Side-chain swaps in an antibody against a Tolumonas anti-anti-sigma factor family protein

The surface covered by this antibody Fv had two parts: a largely hydrophobic patch formed by helices and a short turn, and beside it a strand with exposed backbone and charged side chains nearby. It belonged to an anti-anti-sigma factor family protein from Tolumonas. Every structure and binding outcome described here was computed by a predictive model, and none was measured.

The target sequence was: MKLTGNLDAVQVTQLWPGREELFRQNELDVSSVNKIDSAGVAFLVKWAQACQATNQRLLVQGASPELVQLISLYGVSALFDLASSQ

The starting antibody was: VH: QVQLVQSGAEVKKPGSSVKVSCKASGGTINNYGVHWVRQAPGQGLEYLGYISPPLDYTNYNEKFKGRVTITADKSTSTAYMELSSLRSEDTAVYYCARDGRGDDPGPFAYWGQGTMVTVSS VL: DVVMTQSPLSLPVTLGQPASISCRSSQSVQQINGDNMLYWFQQRPGQSPRRLIYKASNRSSGVPDRFSGSGSGTDFTLKISRVEAEDVGVYYCMQGKQFPYTFGQGTKLEIK

Antibody residues carry H: or L: for the heavy or light chain and are numbered sequentially along each; target residues have no prefix. At the start, the heavy chain covered the helical patch and the turn around L73, Y74 and G75, while CDR-L1 lay along F80 to A83. Each variant made one swap in the best design so far, the incumbent, and was compared with it.

The first variant, H:P54L in CDR-H2, was disfavored by the calculation. The proline had rested against the target's Y74, whereas with leucine the complex could not be placed reliably. Leucine is both larger and less restrictive of the backbone, and either change might have unsettled the loop.

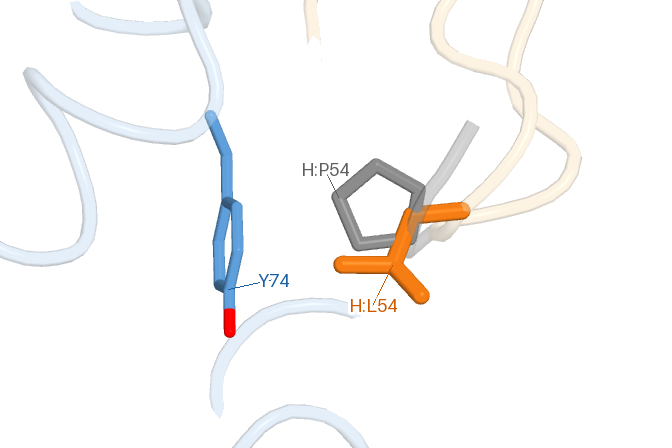
The H:P54L swap beside target Y74, with the old side chain in gray, the new one in orange and the target in blue. In every panel, a dashed line is a polar contact in that particular model; the text follows the consensus of the predictions, so the two can differ.

Next door, H:L55P was also disfavored. The leucine had reached into a hydrophobic cluster of V41, A42, Y74 and V76. No dependable structure emerged for the proline variant, but its short ring would probably fill less of that space while constraining the loop.

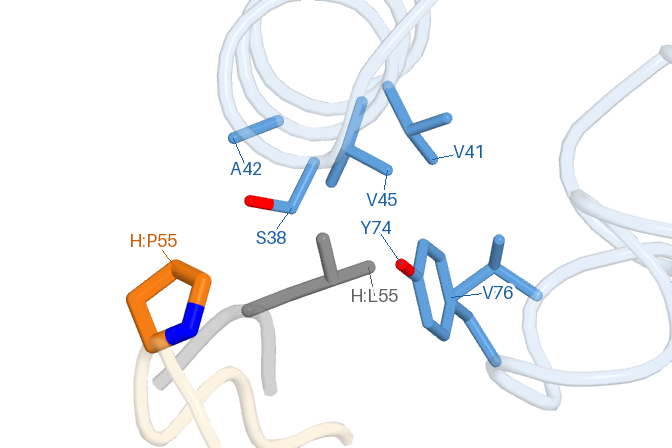
H:L55P laid onto the earlier design's pose, with target S38, V41, A42, V45, Y74 and V76.

With H:Y57P, further along CDR-H2, the calculation again favored the incumbent. The tyrosine had lain across V45, Q49, V76 and L79. The variant's position on the target was uncertain, so the loss of a broad aromatic surface was only a plausible explanation, as was backbone strain.

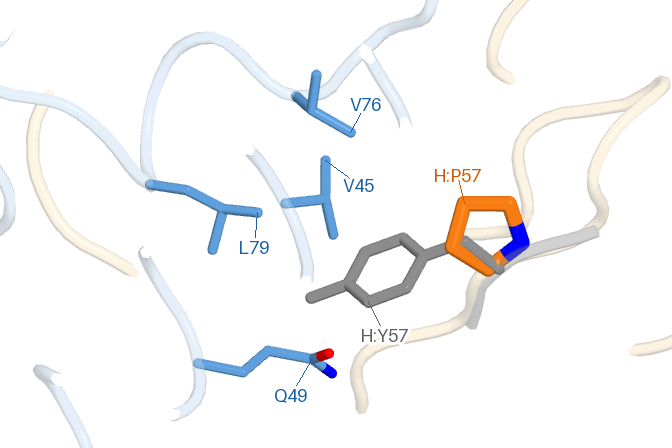
H:Y57P superimposed on the earlier design's pose, with target V45, Q49, V76 and L79.

The swap H:P54A was neither favored nor disfavored, and the starting design stayed. Alanine touched Y74 as proline had, although H:D99 lost its hydrogen bond to the backbone of G75. The proline ring thus seemed dispensable, which pointed to size as leucine's likelier problem.

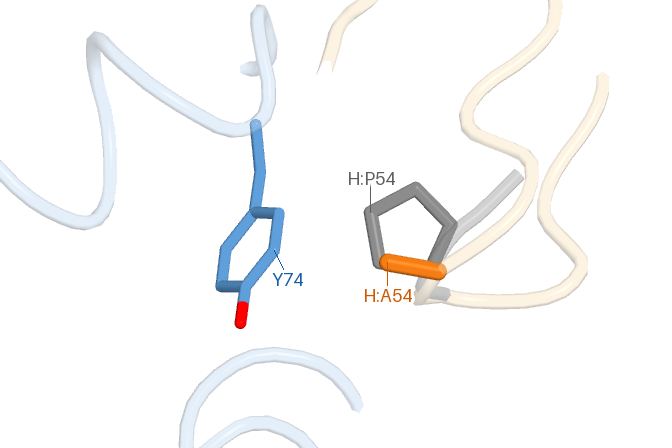
H:P54A next to target Y74.

In CDR-L1, L:I32S was strongly favored by the calculation and became the incumbent. Isoleucine had simply leaned on A83. Serine kept that contact and hydrogen-bonded to D81 through both its backbone and its hydroxyl. Elsewhere, L:Q31 lost its bond to the F80 backbone, and L:K97 gave up both a salt bridge with D81 and a close approach to the similarly charged R57. A small hydrogen-bond donor probably suited the acidic D81 better than a hydrocarbon did, and reduced repulsion may have helped.

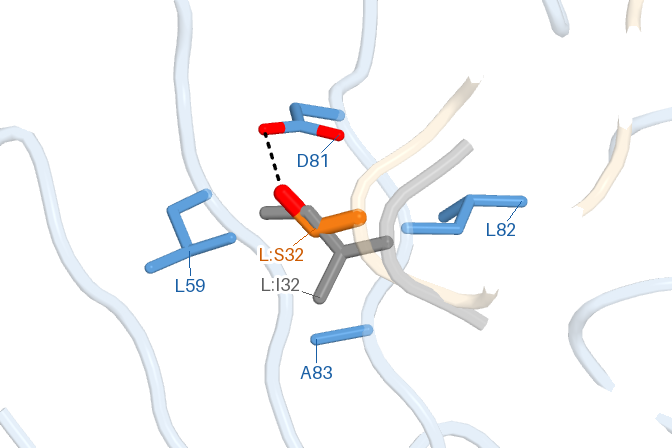
L:I32S with target L59, D81, L82 and A83.

On this new background, H:P54L was tried again and was strongly disfavored. Once more, a model with proline against Y74 gave way to one with no trustworthy placement. The light-chain serine evidently did not make leucine acceptable here.

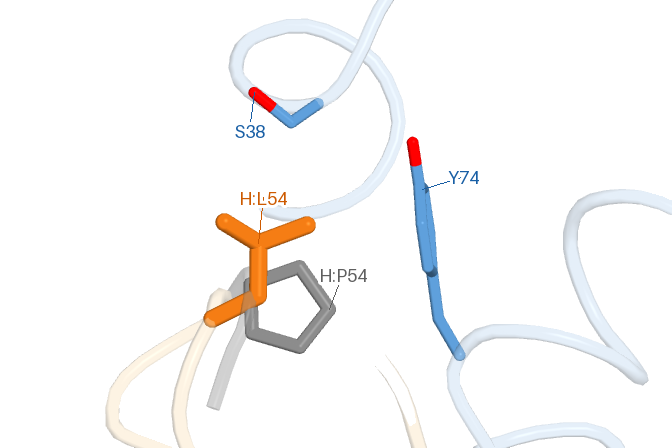
H:P54L with target S38 and Y74.

The calculation had no real preference between H:L55I and the incumbent, so leucine was kept. By now that leucine touched S38 as well as V41, A42, Y74 and V76, and isoleucine retained all but V76. The cluster appeared to accept either branching pattern in an aliphatic side chain of this size.

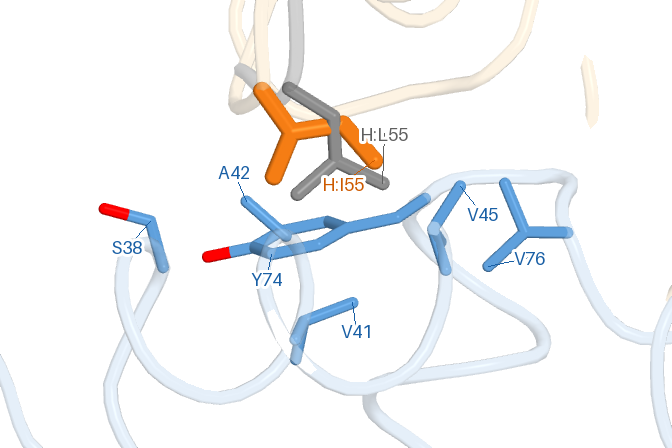
H:L55I among target S38, V41, A42, V45, Y74 and V76.

In CDR-H3, H:R101G came out about level and was not carried forward. Arginine had lain against L73, which glycine hardly reached. Meanwhile L:S32 gained a backbone hydrogen bond with L82, and L:N33 lost touch with S84. Either the arginine contributed little or these shifts offset its removal.

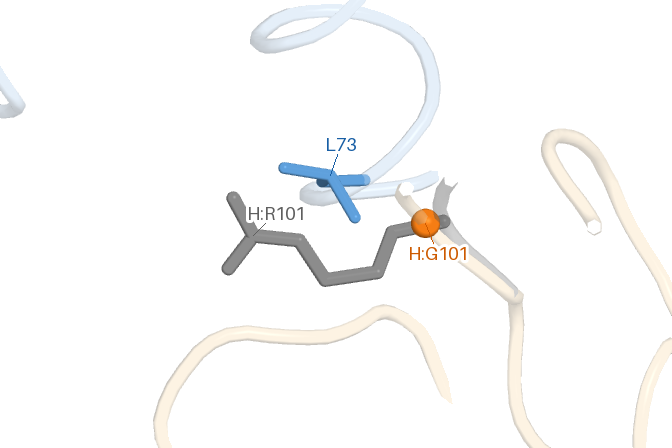
H:R101G beside target L73.

Back in CDR-H2, the calculation favored H:Y57F, which joined L:I32S in the incumbent. Phenylalanine met the same residues as tyrosine, namely V45, Q49, V76 and L79, so the contacts alone did not explain the gain. One possibility was that the ring did the useful work, while the hydroxyl was costly to bury on a mostly nonpolar surface.

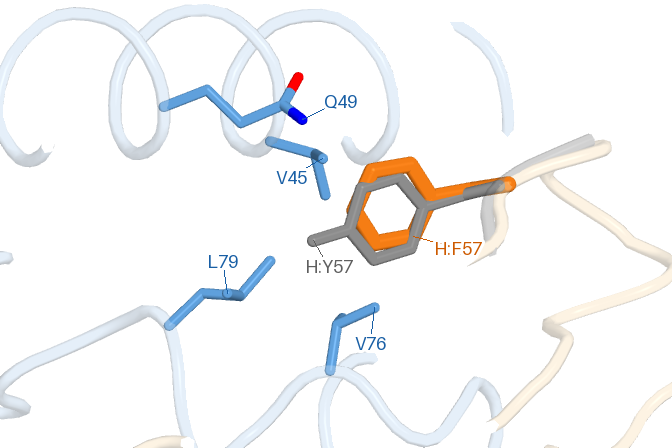
H:Y57F against target V45, Q49, V76 and L79.

The variant L:S32V was disfavored, and serine remained. In the incumbent, serine hydrogen-bonded to D81 and paired backbone to backbone with L82. Valine made none of those bonds and merely pressed against L59, D81 and A83. L:N33 lost its packing against L82, while the arrangement seen with isoleucine returned: L:Q31 bonded to F80, and L:K97 bridged to D81 while sitting near R57. Both branched hydrophobic residues had now fared worse than serine, supporting the idea that this spot called for a small polar one.

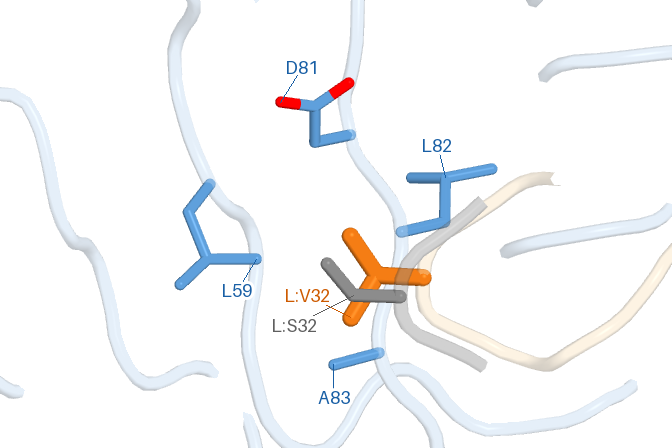
L:S32V with target L59, D81, L82 and A83.

Lengthening an acidic side chain in CDR-H3, H:D99E, was strongly favored and gave a new incumbent. Aspartate had accepted a hydrogen bond from the G75 backbone. Glutamate lacked that bond and instead nestled against L73 and G75. Since the charge was unchanged, the extra methylene may have offered a better fit along the turn, though this modest change in contacts did not fully account for so large an effect.

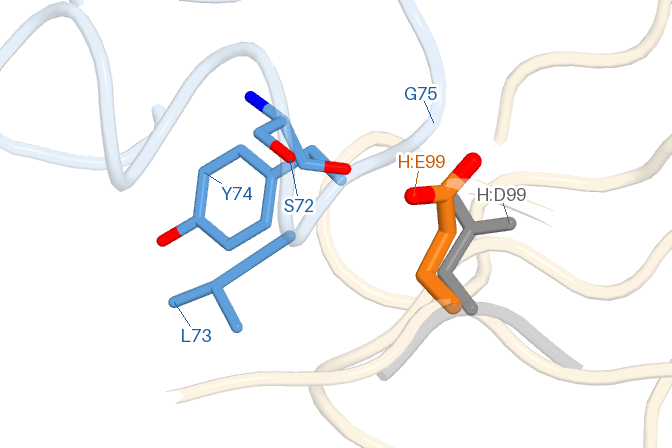
H:D99E beside target S72, L73, Y74 and G75.

For H:Y32F in CDR-H1, the calculation leaned neither way, and tyrosine stayed. Both rings sat against L73, although H:R101 lost its own contact with that leucine in the variant. The hydroxyl seemed to matter little here, in contrast to H:57, where the same swap had been favored.

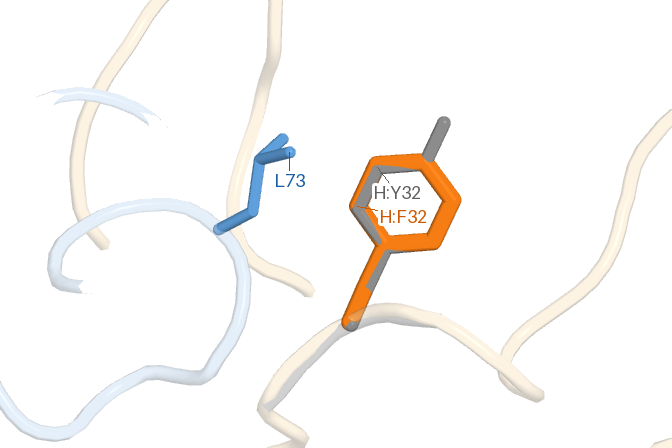
H:Y32F next to target L73.

The calculation disfavored H:L55F, leaving the incumbent in place. Compared with leucine, phenylalanine gained V45 and lost S38, keeping V41, A42, Y74 and V76. Other antibody residues lost contacts: H:Y50 with G75, H:F57 with V76, and H:R101 with L73. The larger ring may have crowded the cluster and eased its neighbors off the target.

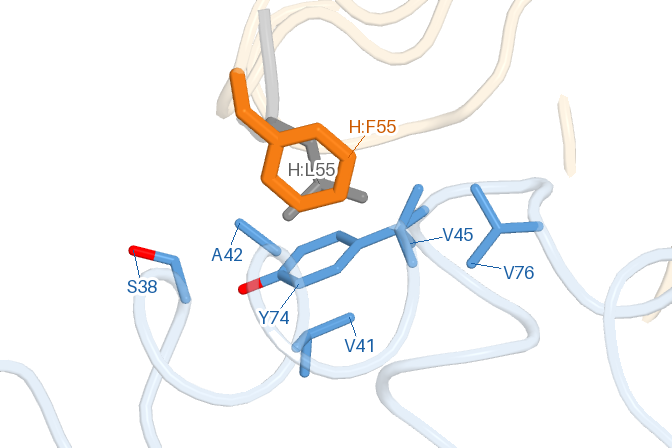
H:L55F among target S38, V41, A42, V45, Y74 and V76.

In CDR-L1, L:N33Y was disfavored too, and was set aside. Tyrosine preserved the asparagine's backbone hydrogen bond with L82 and its packing against L82 and A83, and reached out to V68 as well. However, L:K97 again came close to the positive R57, and H:R101 slipped off L73. The added contact may not have repaid those shifts elsewhere.

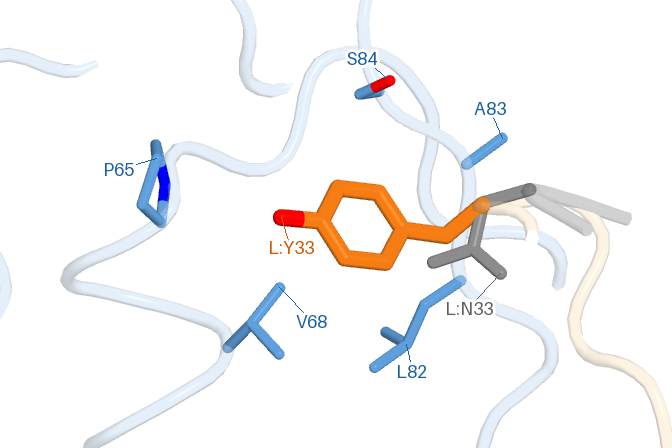
L:N33Y with target P65, V68, L82, A83 and S84.

The CDR-H2 swap H:S52Y was strongly disfavored by the calculation. Serine had hydrogen-bonded to the backbone of Y74, and the tyrosine variant yielded no reliable arrangement of the complex. A position so near the target's main chain probably had no room for a ring, which would also carry the hydroxyl too far out to make the same bond.

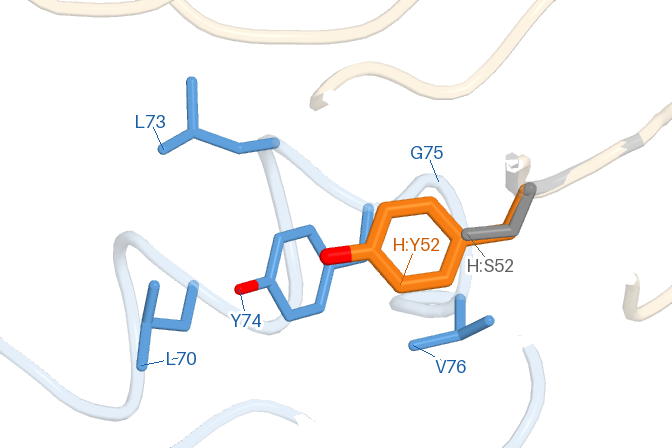
H:S52Y laid onto the earlier design's pose, with target L70, L73, Y74, G75 and V76.

The best design overall combined L:I32S, H:Y57F and H:D99E. The calculation strongly favored it over the start, and its interface was predicted with confidence.

Its sequence was: VH: QVQLVQSGAEVKKPGSSVKVSCKASGGTINNYGVHWVRQAPGQGLEYLGYISPPLDFTNYNEKFKGRVTITADKSTSTAYMELSSLRSEDTAVYYCAREGRGDDPGPFAYWGQGTMVTVSS VL: DVVMTQSPLSLPVTLGQPASISCRSSQSVQQSNGDNMLYWFQQRPGQSPRRLIYKASNRSSGVPDRFSGSGSGTDFTLKISRVEAEDVGVYYCMQGKQFPYTFGQGTKLEIK

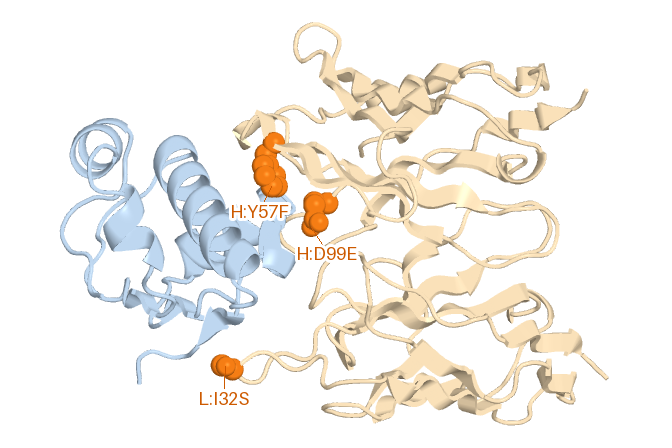
The whole final complex, with the target in pale blue, the antibody in pale orange and the side chains that differ from the start as orange spheres.

On this target's helical patch, the predictions favored hydrophobic side chains of the appropriate size: phenylalanine at H:57, leucine or isoleucine at H:55, and a compact proline or alanine at H:54. Around the turn from L73 to G75, they favored serine at H:52 and glutamate over aspartate at H:99, while H:32 accepted tyrosine or phenylalanine and H:101 tolerated the loss of its side chain. Along the strand, they favored serine at L:32, hydrogen-bonded to D81, and asparagine at L:33, with both backbones paired to L82. H:G33, H:Y50, L:Q31, L:K97 and L:Y101 also made modelled contacts but were never varied.

The predictions argued against proline at H:55 or H:57, added bulk at H:52, H:54, H:55 or L:33, and branched hydrophobic residues at L:32. Overall, they favored a binder that laid closely fitting nonpolar groups on the helices and offered small, hydrogen-bonding residues to the exposed backbone and to D81.